# Fitting a nanobody to a Sel1 repeat protein

How can a binder cover exposed aromatic rings and aliphatic side chains while accommodating the charged groups beside them? That is the problem at this largely helical site on a Sel1 repeat family protein from Gallionella sp.

Target sequence: MWTRLTSPLWAGMLVFGLAAEVALATPEEDVAKANQLFEEADFKESTRLYLQAADQNYLPAQVHLGEMLMGGTEYNEAFGWFLTAAFQGDAAGQFNVGQMYLNGFGVEASPSKAFYWIKKAAEQDYLDAVRLLAASYRPVTEKSVEGQIDKGKSVEAESQLKNALGIEHNQEQADFWAAKLPALEKEARRLLKKVRDANEKKRAEEAEKAKEAQSKLLCGLKC

Starting nanobody: QVQLVESGGGLVQAGGSLRLSCAASGIKGNLFFMAWYRQDPGKQRALVARITALGTTTYDDSVKGRFTISRDNAKNTVHLQMNSLKPEDTAVYYCNAYSVLEIDEYWGQGTQVTVSS

Predicted complex (target, then binder):
Amino acid sequence: MWTRLTSPLWAGMLVFGLAAEVALATPEEDVAKANQLFEEADFKESTRLYLQAADQNYLPAQVHLGEMLMGGTEYNEAFGWFLTAAFQGDAAGQFNVGQMYLNGFGVEASPSKAFYWIKKAAEQDYLDAVRLLAASYRPVTEKSVEGQIDKGKSVEAESQLKNALGIEHNQEQADFWAAKLPALEKEARRLLKKVRDANEKKRAEEAEKAKEAQSKLLCGLKC
Amino acid sequence: QVQLVESGGGLVQAGGSLRLSCAASGIKGNLFFMAWYRQDPGKQRALVARITALGTTTYDDSVKGRFTISRDNAKNTVHLQMNSLKPEDTAVYYCNAYSVLEIDEYWGQGTQVTVSS
């Protein structure tokens, strides 16, 4: 089966020649179809399309496949896909690799390696990474934990709990990363609202189509 | 070879309870989800409940609040606790599982649940 051994570059050159005469699915189109197939419970074909797109270095597919493997607790394989995306500069892949180093999922836990990858994601304004760095650099003080200080806790104990990345507290760095949060959080809320509005519109359109189909059925019975 | 073996089916009066169990053997790696489907006489199989390896659950609207799915990842088992059973719950119940790593879906042989009024 030499076609499976054909290099991506050679296959891409041949596909370009055929694509001028026959439209070929892009990795983005493959992922859209895979999402639909997953909702239809065609899990085998869905997974194959995600894998096909990921093998073509489509970053969203690599990250999604990593997330699926995480959901199945296949940590070694999930790490491989997130790392593949992370080395290509994908911020979500970088953050997930960092999280896996924090938790020891698929790799030996390492706060220093986690910091490396989370910092790379934060440098791309990945919101969760920026939040984590802002929190991790912030010194623990009696004021900063005032609502959390119970009898028997101390600033030193809380400082150790907040040092998951194993980095030294640094107010200048904490302020730098925290300063990014208002704009990033505003954009995240805007995008979430946009998704919710689109879903509401879709549900309304589906409800109207269902209402029209029912009216046509009833009309067919009486008309 | 992967096998899913259901147990716990049977006859029960309306309002009663049953607990279905399914054990998976021969698995390479882990199961992404385990699920219960049911097939009413003369109909296609329909999802009842699904649970991922991380514990995320999905229920058909007709069973929400009455049925609870759970799994034991170490034993590769899934359970369906069925409470407040109705005659409409009468069906063959099938265990189902999916492996992302193997890109493969598995089915049990089914177990009959009969709810008498």

All structures and binding effects here are computed, and only experiments could confirm them. Numbering runs sequentially along each chain and follows no antibody scheme. Each mutant is made from, and compared with, the best design so far, called the working design.

## Contacts around target E74 and F43

Binder N30, in CDR1, hydrogen-bonds to target T73 and E74, while L101, in CDR3, rests against target E74 and E77. What do N30H and L101N together do to binding? The predicted effect is strongly negative. The mutant cannot be placed reliably on the target, and this pair alone cannot tell us which replacement is responsible.

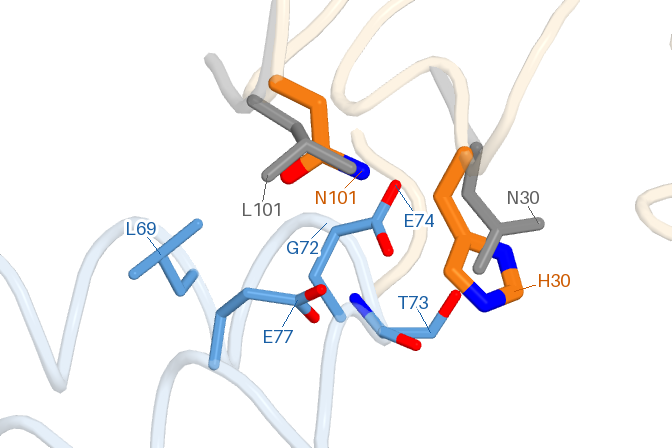
N30H and L101N overlaid on the earlier pose near target T73, E74 and E77, with old side chains gray, new ones orange and target residues blue. Throughout, dashed lines are the polar contacts of just the one model drawn; the text goes by what most predictions agree on, which may be fewer bonds.

What should we expect from L101N alone, which changes only the leucine against target E74 and E77? It is expected to diminish binding greatly, again leaving no dependable bound arrangement. Glutamate has a hydrocarbon stem beneath its charge, and leucine may cover those stems better than the shorter, polar asparagine.

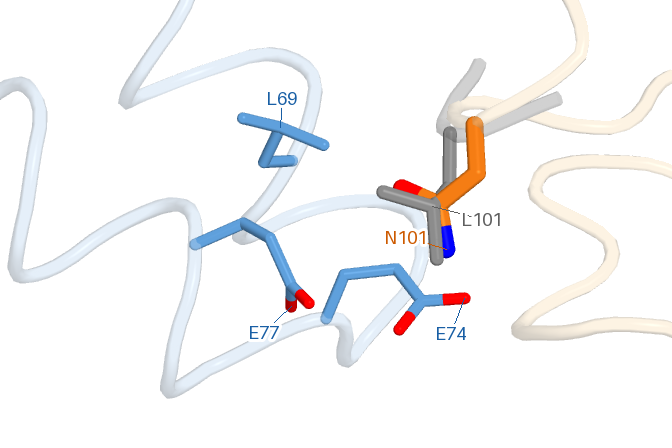
L101N overlaid on the earlier pose beside target L69, E74 and E77.

Binder F33, in CDR1, lies against target F43. How does adding a hydroxyl through F33Y affect binding strength? Predicted strength increases greatly, and this mutant becomes the working design. Y33 still meets F43, and binder F32 now reaches it too, while N30 loses its packing against target E74. The hydroxyl may help settle the neighboring rings, although it makes no evident hydrogen bond to the target.

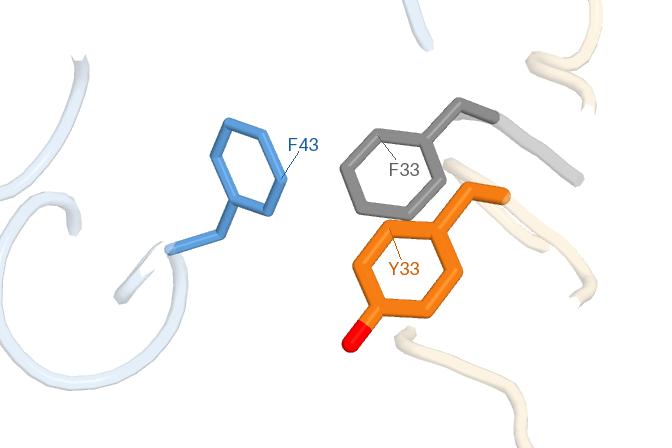
F33Y beside target F43.

## CDR3 and the neighboring loops

In CDR3, binder Y98 lies against target F43 and K44 and hydrogen-bonds to T47 and the F43 backbone. Binder V100 touches target M68 and L69. What is the effect of Y98D with V100W? It is computed to be strongly negative, with no trustworthy placement. Losing the tyrosine ring, crowding the valine's position, or both could be the cause.

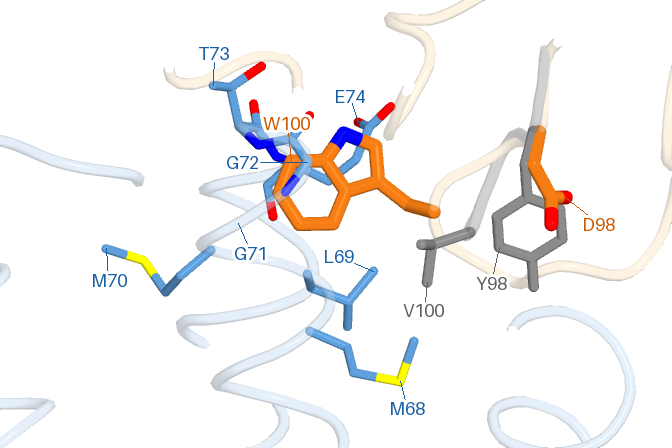
Y98D and V100W overlaid on the earlier pose, with target M68 through E74.

Binder R50, in CDR2, also leans on target F43. What would the large aromatic side chain of R50W do? It is expected to weaken binding sharply, and the bound orientation becomes uncertain. Arginine's flexible stem and flat, charged tip may fit where a rigid double ring cannot.

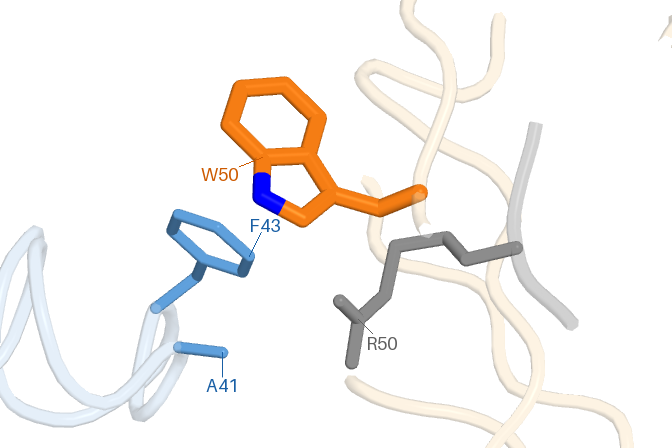
R50W near target A41 and F43.

Binder G29, in CDR1, only grazes target E74, whereas Y98 engages target F43, K44 and T47. How does binding respond to G29K with Y98E? Modelled strength falls steeply, and no convincing complex emerges. As with Y98D, an acid replaces a packed ring, which is a plausible cause, but the accompanying replacement prevents a firm assignment.

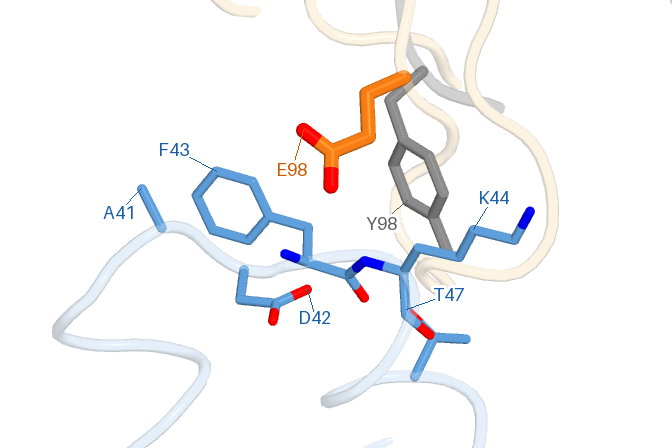
Y98E overlaid on the earlier pose near target F43, K44 and T47.

What is the effect of G29E alone, at that glancing contact with target E74? The prediction is negative. The glutamate still only brushes E74, so the contacts explain little. Like charges may repel, or the loop may need glycine's backbone freedom.

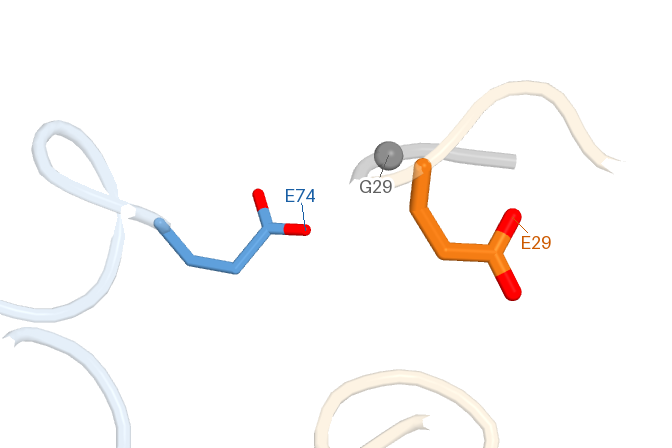
G29E beside target E74.

Binder V100 sits against the nonpolar target residues M68 and L69. What should V100H do? It is expected to reduce binding greatly, and the nanobody has no reliable position on the target. Histidine is larger and more polar than valine. Bulk is a possible problem shared with the earlier tryptophan, though that mutant also changed Y98.

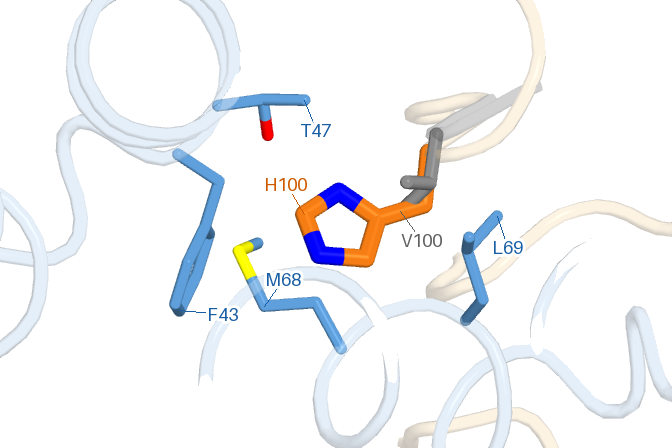
V100H overlaid on the earlier pose among target F43, T47, M68 and L69.

## Target G71, G72 and the interface rim

Binder F32, in CDR1, contacts target F43, M68, G71 and G72. What happens to binding strength with F32Y? It is predicted to increase, so F32Y joins F33Y in the working design. Tyrosine keeps the same partners, including the glycines, whose lack of side chains lets a ring approach the backbone. The contacts do not reveal why the hydroxyl helps.

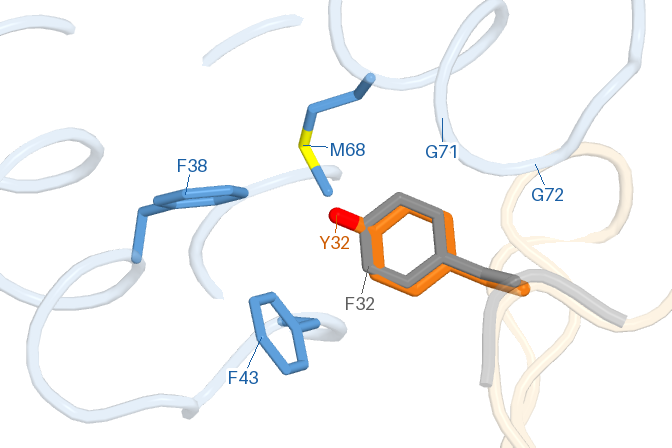
F32Y among target F38, F43, M68, G71 and G72.

In CDR3, binder D104 forms a salt bridge with target K44, which binder E105 scarcely reaches. What is the effect of D104I with E105D? It is strongly negative in the prediction. I104 has no lasting target contact and D105 remains marginal. Binder L54 gains packing against target T73, and I103 against K44, but these do not compensate. The lost salt bridge is the likeliest cause, though neither replacement is tested alone.

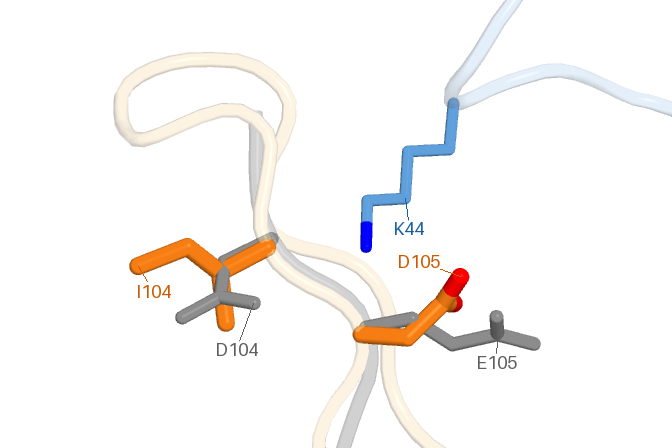
D104I and E105D near target K44.

In CDR2, binder R50 meets target F43 and binder L54 meets target G71. What can we expect from R50Y with L54M? Binding is expected to drop sharply, and the complex has no well-defined arrangement. This echoes R50W and suggests that rings suit position 50 poorly, although the methionine may contribute.

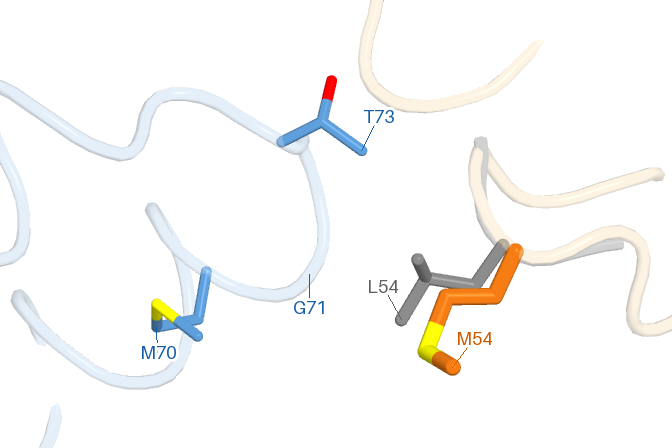
L54M overlaid on the earlier pose near target M70, G71 and T73.

Binder K28, in CDR1, makes no sustained contact with the target. Does K28T alter binding strength? Computed strength is essentially unaffected, and the working design keeps its lysine. Threonine also stays out of contact, consistent with a position outside the interface.

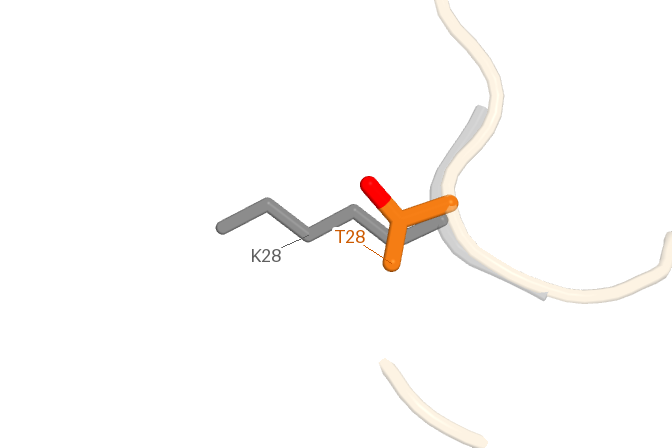
K28T, with no target residue close enough to draw.

Binder Y32 covers target F43, M68, G71 and G72. What is the effect of enlarging its ring through Y32W? The modelled effect is strongly negative. Tryptophan touches target F38, F43, G71 and G72, and trades packing against M68 for a hydrogen bond to its backbone. These reasonable-looking contacts do not explain the loss, but the larger ring may strain a fit that accommodates phenylalanine and tyrosine.

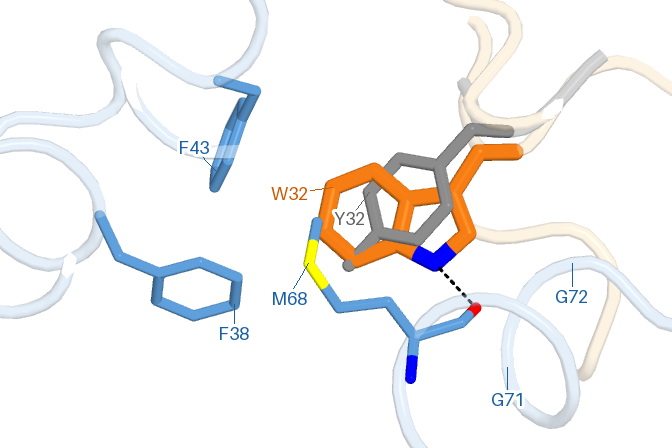
Y32W among target F38, F43, M68, G71 and G72.

## The surface around target F43 and T47

In the working design, binder Y98 rests on target F43 and K44 and hydrogen-bonds to T47. What should the nonpolar replacement Y98I do? It is expected to diminish binding severely, with no credible placement of the nanobody. Isoleucine offers neither a flat ring nor a hydroxyl, so hydrophobicity alone appears insufficient here.

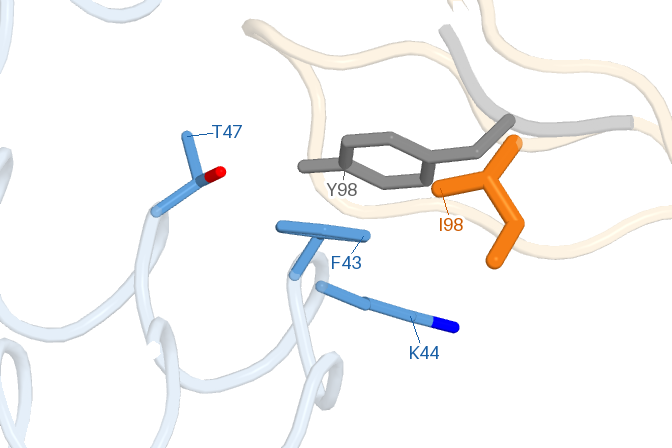
Y98I overlaid on the earlier pose beside target F43, K44 and T47.

Binder Y33 and Y98 both touch target F43, and Y98 also bonds to T47. How does binding change when Y33F and Y98F remove their hydroxyls? Predicted strength decreases greatly. Both rings still meet F43, and F98 touches K44 and T47, but the hydrogen bond is gone. Binder Y32 loses target F43 and G72, while L54 gains T73 and I103 gains K44 and R48. Because Y33F undoes an earlier gain, the loss cannot be assigned to the missing hydrogen bond alone.

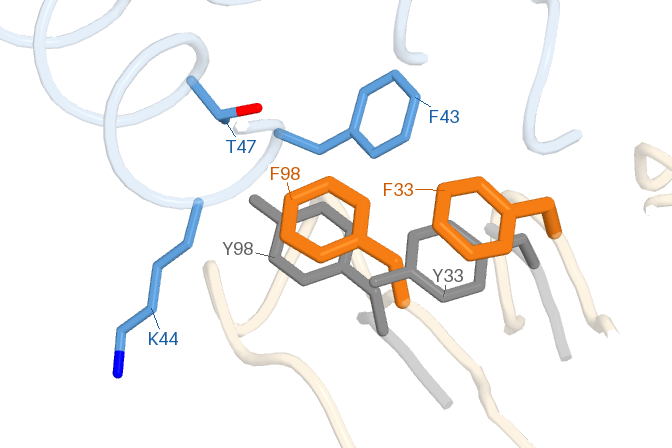
Y33F and Y98F near target F43, K44 and T47.

Neither binder K28 nor T52, in CDR2, holds a stable contact with the target. What is the effect of K28T with T52K? The predicted effect is positive, and both replacements enter the working design. K52 now lies against target F43, binder L54 gains target T73, and T28 remains out of contact. Since K28T alone is about neutral, T52K probably supplies the gain, perhaps because its long hydrocarbon stem can reach the ring.

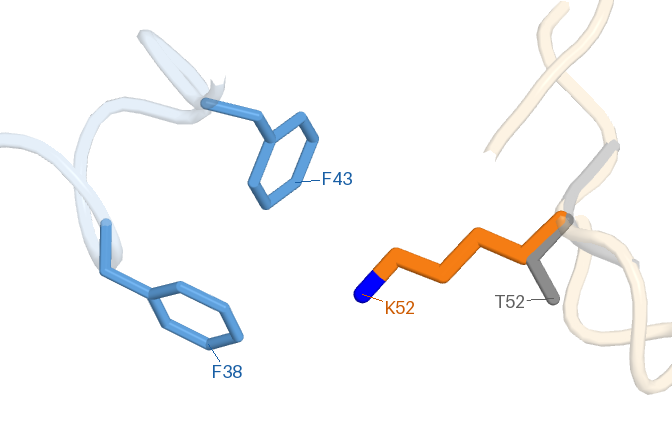
T52K near target F38 and F43.

## The whole interface

The best design overall carries K28T, F32Y, F33Y and T52K. It is predicted to bind far better than the starting nanobody, with a confidently modelled interface.

Final sequence: QVQLVESGGGLVQAGGSLRLSCAASGITGNLYYMAWYRQDPGKQRALVARIKALGTTTYDDSVKGRFTISRDNAKNTVHLQMNSLKPEDTAVYYCNAYSVLEIDEYWGQGTQVTVSS

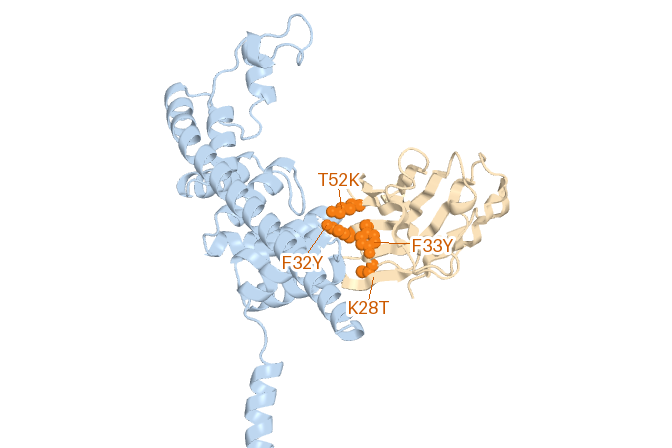
The final complex, with the target pale blue, the binder pale orange and side chains that differ from the start as orange spheres.

What does this target want from a binder? The predictions favor surrounding target F43 with tyrosines at binder positions 32, 33 and 98, and with the long, flexible side chains of R50 and K52. Y98 also supplies a hydrogen bond to target T47. Around that center, the favored design keeps compact V100 against target L69, nonpolar L101 against E74 and E77, and N30 hydrogen-bonded to T73 and E74. It retains glycine at binder position 29, and an acid at 104 near target K44 is probably useful.

The predictions disfavor tryptophan at binder positions 32 and 50, glutamate at 29, histidine at 100, asparagine at 101 and loss of the aromatic ring at 98.